Q: What is the target?

A: It is KaiB, a bacterial circadian clock protein.

Q: Here is its sequence: MQSQEKFRLKLYVTDHTLRSRQALVQLQRLCEEQFPNLYELEVVDVLEHPAEARAQRILATPTVVRELPHPIRRIIGDLADVDKVLAGLALHPETKDRGK

The starting binder is an antibody Fv: VH: QVKLVESGGGVVQPGRSLRLSCEASGFRDFYYFIHWVRQAPGKGLEWVAVINDVGDFIYYADSVKGRFTISRDNSKNTVFMQMDSLRAEDTAVYYCHRTKNLNNPKNSYWGQGTLVTVSS VL: DIQMTQSPSTLSASVGDRVTITCRASQSISNYLAWYQQKAGKAPKLLIYKASNLESGVPSRFSGSGSETDFTLTISSLQPDDVATYYCQQTDNRPFTFGQGTKVEIK

Backbone model:
């Protein structure tokens, strides 16, 4: 296969803090290492976009939302544990049937 | 008011160097990409390179890899492109193009361009 | 690298005409295609992103369609202000290559 629709992630953060920057760096690094050219990432500052954060029911930051593929998946909090992030977003092969 | 301003263009001989700047003002977001796109006189657009906001994601087109180096000054909201070993085919107007998403140019911005002429 | 081939190279039409420009990718790019308008002496301006989404502030006479390898920009009723060169760009995979451009003129 030459190209497929990329999975789509949004990272919700509060303001331009060090914590927000660390979350972004961790998530972008994970995606580039595991899924080069297979993802889209967008960052949403909930202070700049409160209506979107409310519509998406963002209760804490940082929160990562996988919008595509459906169904929607979410992870709240620390993004440093790669296996937890992959499992929570259903992006790792172990979230699929791996034989019997 | 948001804007991007390129500078540093000029006339140089082949083999010489120039350093271009792309200065952004009025922008508030912190996750974005600056692309360099060039256009030779009378020709089409050619994508050249990209750098993200912190400078830890960089990619070059093969035509400039090894000769051009993109960098940024965190204190000035400015991206630089050092162009070494310039060739006649590098003659172009160089634009910076700011996007919030690497794969989706929605709500992106362009600078006015700066002319680089490489000739004997 | 993904090659983007536009056609035609030059197009001449009357005010009010429906204008169609095509762009073909050398491999599937899903819907990761943008269309730009460039007037003489100016920077490009985004018209369409993700194949079919109209950028804010762009007149509704512009539309985009297509997916995978074949894409179309349509101007439903050509206006004098639409005299420009139009470029497609794939935004799927770096390097993010452009088509060669289509110059639109009014006869």

Where is the site?

A: It spans a helix from S20 to E32, strand residues including V13 and Y39 to V43, and loops carrying K6, H16, N37 and E48. Target residues have no prefix, while H: and L: mark the binder's heavy and light chains, each numbered sequentially. All structures and binding effects here are computed, not measured.

Q: What does H:N103A/L:R94L do?

A: H:N103 rests against K6, and L:R94 forms a salt bridge with E32. The design scores far below the start, which remains the running best. No reliable binding pose emerges. Losing the charge pair may matter, but neither mutation is isolated.

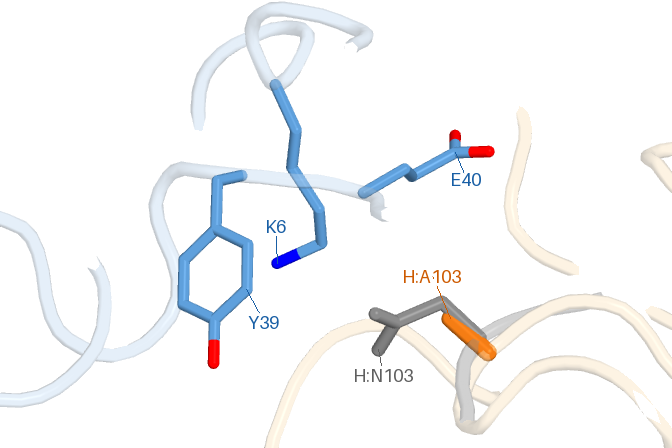
H:N103A is overlaid on the earlier pose near K6, Y39 and E40, with the old side chain gray, the new orange and target residues blue. The close-ups each come from a single predicted structure, whose polar contacts are dashed; a bond that most other predictions lack is treated as absent in the text.

Q: And L:I29V/L:S30M?

A: Both original residues graze S3, and L:S30 also brushes Q4 and E5. Predicted affinity is about unchanged, so the start stays. Methionine lies against S3 and E5, apparently adding little, while valine makes no lasting contact.

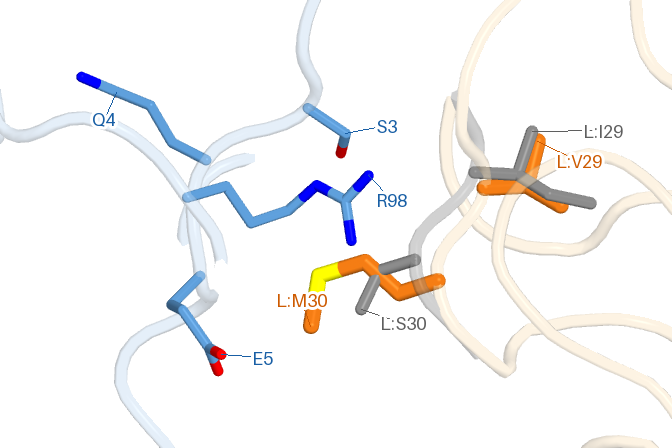
L:I29V/L:S30M is shown with S3, Q4 and E5.

Q: What about H:F30L/H:V54T?

A: H:F30 nestles among V13, H16, S20, R21, L24 and V43, and H:V54 touches R21. The design scores level with the start and is dropped. Leucine keeps H16 and V43, while threonine loses steady contact. New contacts, H:Y31 with Q28 and H:D56 with R29, may compensate.

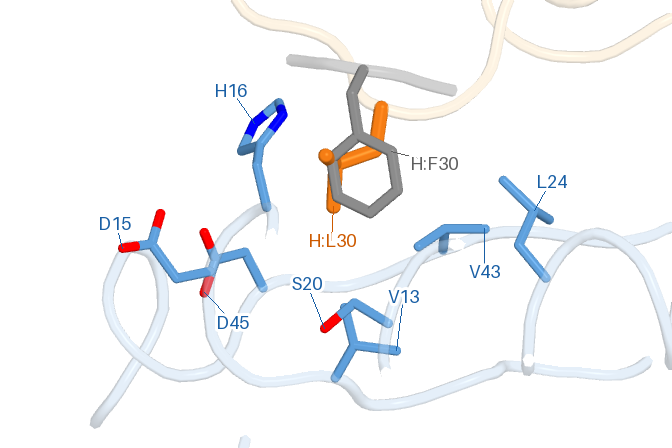
H:F30L appears among V13, H16, S20, L24 and V43.

Q: How does H:D53Q fare?

A: H:D53, in CDR-H2, forms a salt bridge with R21. The mutation is expected to help, giving a new running best. Glutamine only skims L24 and Q28, and H:V54 comes away from R21, so the contacts do not explain the gain.

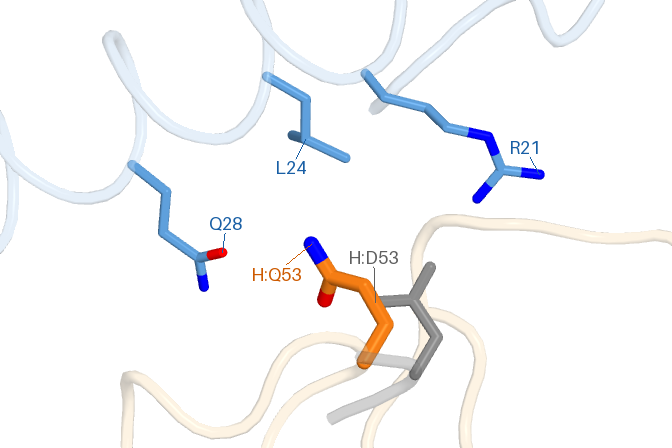
H:D53Q is shown beside R21, L24 and Q28.

Q: What if L:Q27I/L:R94T is added?

A: L:Q27 grazes M1, and L:R94 pairs with E32. This is expected to reduce affinity and is not kept. Isoleucine still grazes M1, but threonine has no stable partner. The lost salt bridge is the likelier cause, although H:R28 gains one with D15.

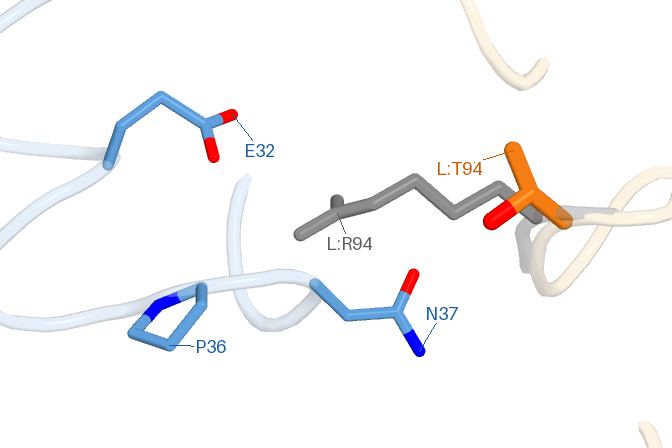
L:R94T is drawn with E32, P36 and N37.

Q: And L:S28T?

A: L:S28 lightly touches S3. The mutation is expected to make little difference and is left out. Threonine settles against Q2 and S3, but this terminal stretch may be too flexible to reward packing.

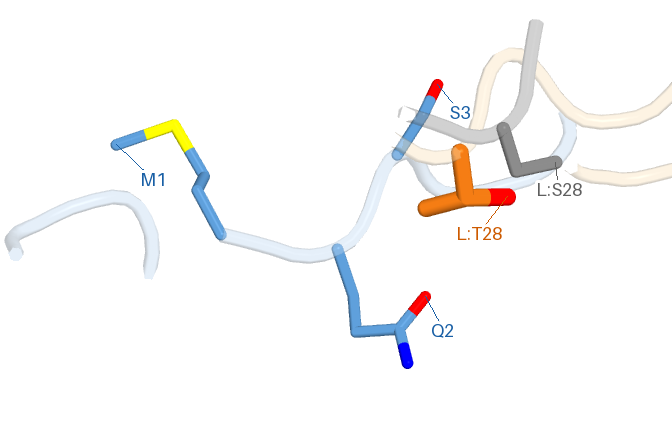
L:S28T appears near M1, Q2 and S3.

Q: What happens with L:Y32P?

A: L:Y32, in CDR-L1, lies against K6 and E40 and hydrogen-bonds to E40. The design scores below the running best. Proline, which cannot donate a hydrogen bond, scarcely reaches E40. The pose shifts and L:K50 trades E40 for E42, suggesting that tyrosine helps position the binder.

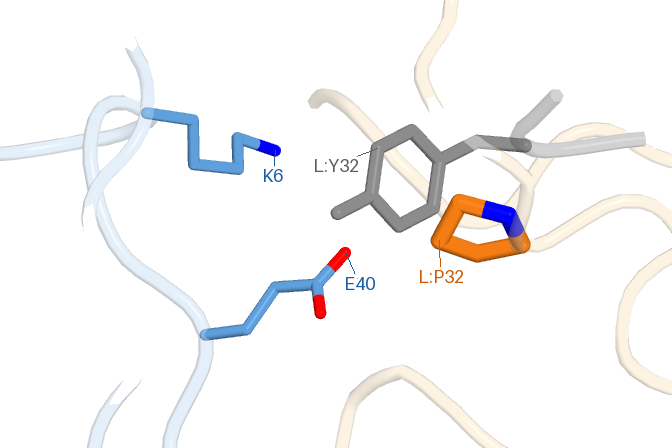
L:Y32P is shown with K6 and E40.

Q: What about H:F33Y/L:D92T?

A: H:F33 brushes Q28, while L:D92 holds K6 by a salt bridge and a backbone hydrogen bond. The pair is expected to enhance affinity and is carried forward. Tyrosine hydrogen-bonds to Q28, and threonine replaces the salt bridge with a hydrogen bond. The pose shifts, bringing CDR-H1 into hydrogen bonds with E48 and H49. Either mutation could be responsible.

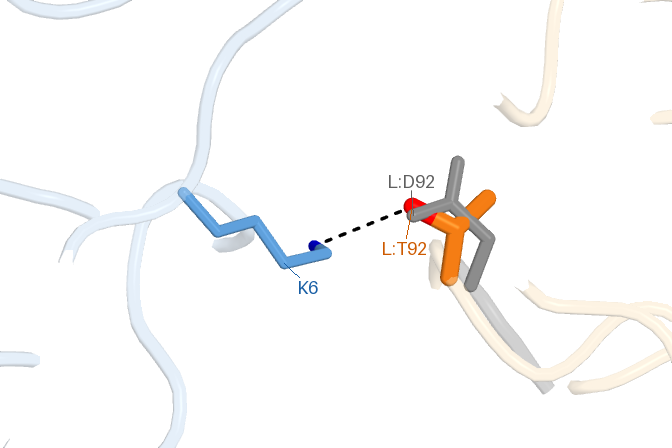
L:D92T is drawn beside K6.

Q: And H:Y31I?

A: H:Y31 now sits among V13, H16, L24 and V43 and hydrogen-bonds to the D15 backbone. The mutation is expected to hurt greatly, so tyrosine stays. Isoleucine retains only V43, and the loop loses its bonds to E48 and H49. A long ring with a polar tip probably suits this partly hydrophobic patch.

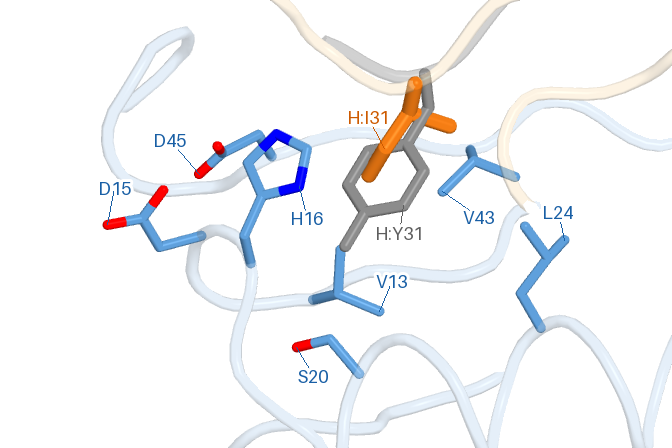
H:Y31I appears among V13, D15, H16, L24 and V43.

Q: What does L:Y32H do?

A: The tyrosine still contacts K6 and E40. Replacing it is expected to reduce affinity, so it stays. Histidine preserves the K6 contact and the E40 hydrogen bond but not the packing against E40, suggesting that the bond alone is insufficient.

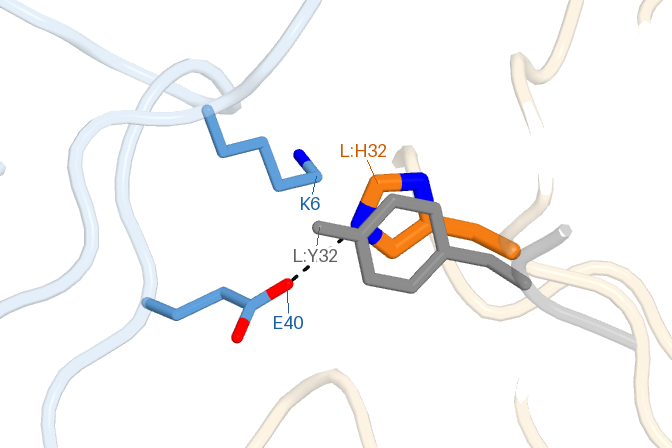
L:Y32H is shown near K6 and E40.

Q: How about L:T92D/L:N93R?

A: In CDR-L3, L:T92 hydrogen-bonds to K6 and L:N93 rests on N37. The design scores above the running best and replaces it. The restored aspartate regains its K6 salt bridge, arginine stays against N37, and H:N101 gains a hydrogen bond to E40. Charge pairing may contribute, but the mutations' effects cannot be separated.

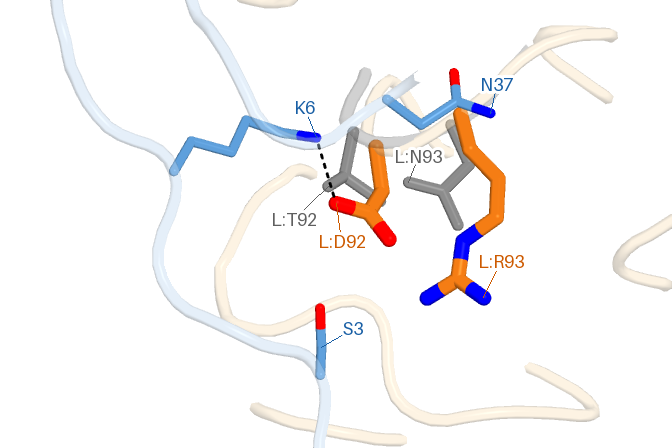
L:T92D/L:N93R is drawn with S3, K6 and N37.

Q: And H:N101T?

A: H:N101, in CDR-H3, makes that bond to E40. The design scores about the same and is set aside. Threonine leans on E42 instead, and a salt bridge from H:R28 to E48 may offset the loss.

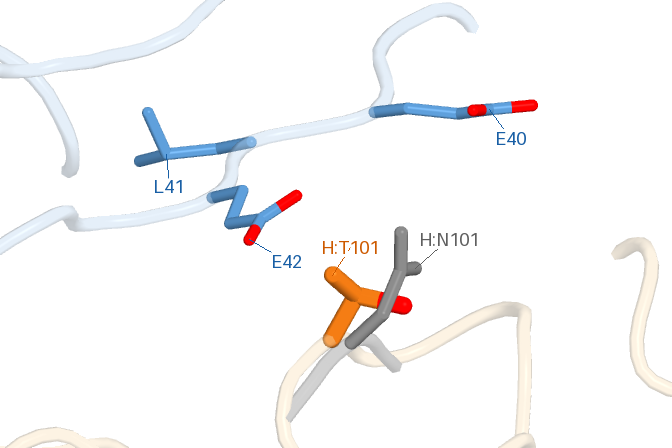
H:N101T appears beside E40, L41 and E42.

Q: What about L:Y32L?

A: Tyrosine again spans K6 and E40, hydrogen-bonding to the latter. This design scores far below the running best. Leucine touches both without that bond, the pose shifts, and H:Y31 loses V13 and D15. The position seems to need both ring and hydroxyl, though the contacts leave unclear why leucine costs more than proline.

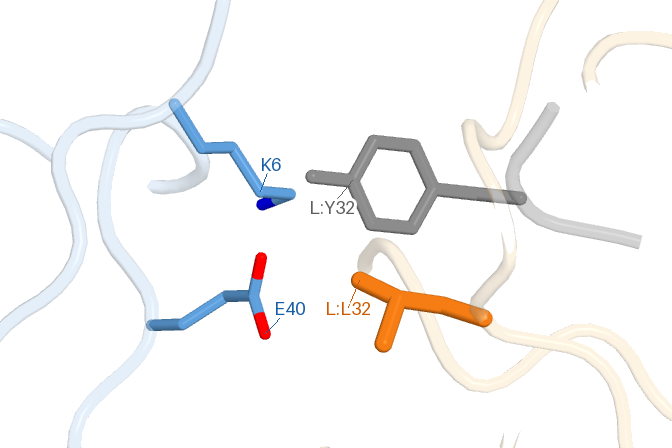
L:Y32L is drawn with K6 and E40.

Q: How does H:L102S fare?

A: H:L102 only skims Q28. Little change in affinity is expected, and leucine stays. Serine finds no regular partner, while H:Y59 gains a hydrogen bond to E32. The position seems peripheral.

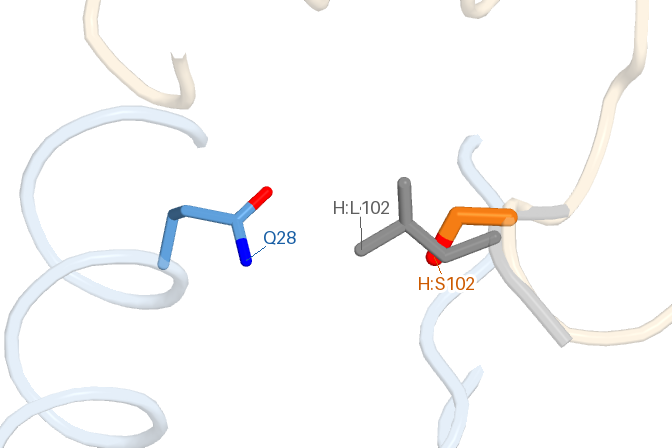
H:L102S is shown near Q28.

Q: And H:D29S?

A: H:D29 hydrogen-bonds to H49 and sits near E48, another negative charge. The design scores level with the running best and is not kept. Serine removes the repulsion and hydrogen-bonds to D45, but H:Y31 loses L24 and H:K100 loses V43, so gains and losses may cancel.

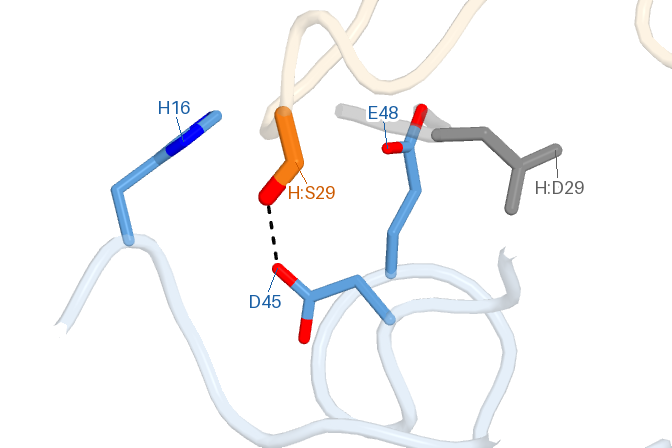
H:D29S appears with H16, D45 and E48, with the old binder overlaid on the new pose.

Q: What does H:N103S do?

A: H:N103 presses against K6 and E40. This mutation is expected to help and joins the running best. Serine touches only K6, while H:N101 gains a hydrogen bond to E42. L:Y32 gains one to the K6 backbone, giving up its packing against E40. The smaller side chain may let its neighbours settle.

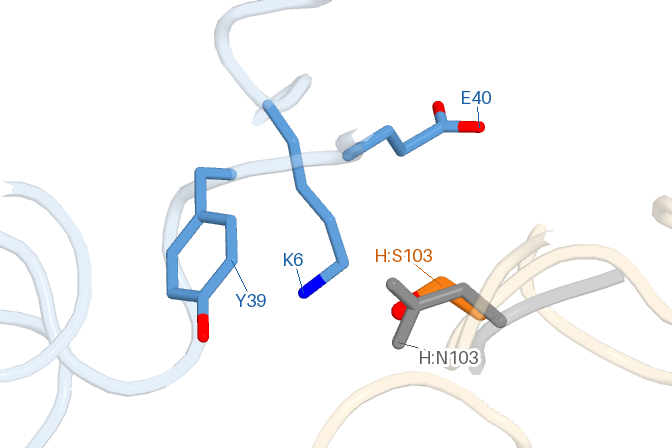
H:N103S is shown with K6, Y39 and E40.

Q: What about H:R28L?

A: H:R28 hydrogen-bonds to the E48 backbone and lies against H49. The swap is expected to hurt, so arginine stays. Leucine makes no sustained contact, probably because it lacks the reach and hydrogen-bond donors.

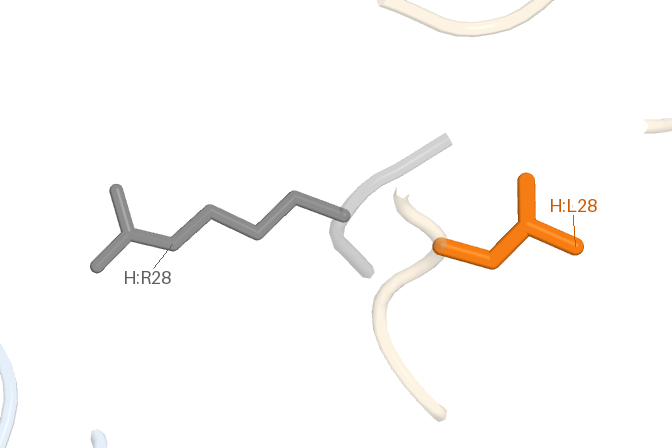
H:R28L is shown with the old binder overlaid on the new pose and no target residue close enough to draw.

Q: And L:Y32T/L:R94Y?

A: L:Y32 hydrogen-bonds to E40 and the K6 backbone, while L:R94 pairs with E32 and hydrogen-bonds to N37. The design scores far below the running best. It cannot be placed on the target with confidence, plausibly because two anchors change together.

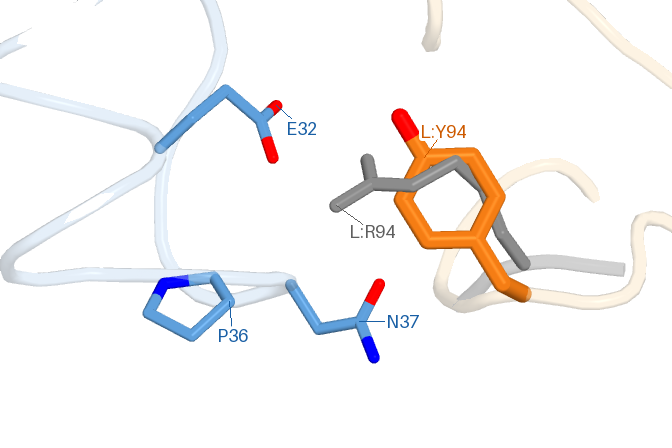
L:R94Y is drawn near E32, P36 and N37.

Q: Which design is best overall?

A: It carries H:F33Y/H:D53Q/H:N103S/L:N93R, scores far above the start and has a confidently predicted interface. Its sequence is: VH: QVKLVESGGGVVQPGRSLRLSCEASGFRDFYYYIHWVRQAPGKGLEWVAVINQVGDFIYYADSVKGRFTISRDNSKNTVFMQMDSLRAEDTAVYYCHRTKNLSNPKNSYWGQGTLVTVSS VL: DIQMTQSPSTLSASVGDRVTITCRASQSISNYLAWYQQKAGKAPKLLIYKASNLESGVPSRFSGSGSETDFTLTISSLQPDDVATYYCQQTDRRPFTFGQGTKVEIK

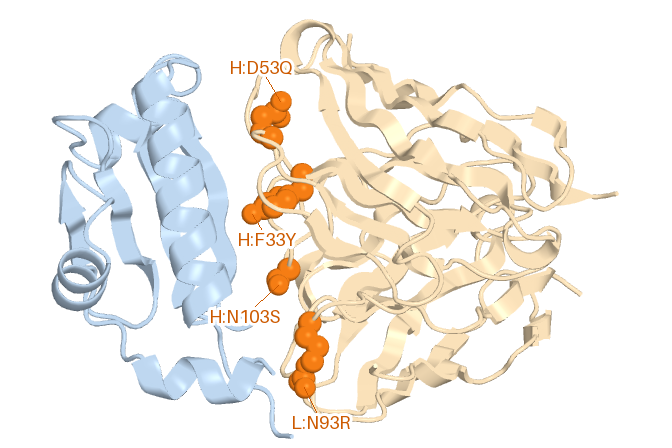
The final complex shows the target in pale blue and the binder in pale orange, with side chains that differ from the start as orange spheres.

Q: What does this target want from a binder?

A: The predictions favor two tyrosines as anchors, each combining packing with hydrogen bonding. H:Y31 covers V13, L24 and V43 and reaches the D15 backbone, while L:Y32 links K6 and E40. They also favor a long hydrogen-bond donor at H:R28, a small serine at H:S103, and glutamine over aspartate at H:Q53.

Support is less direct for L:R94 opposite E32, L:D92 opposite K6, H:Y33 at Q28 and L:R93 at N37, because these change only in paired mutations.

The predictions argue against replacing either anchoring tyrosine or giving up the arginines at H:R28 and L:R94. Extra packing against the target's N-terminus brings no expected gain in affinity.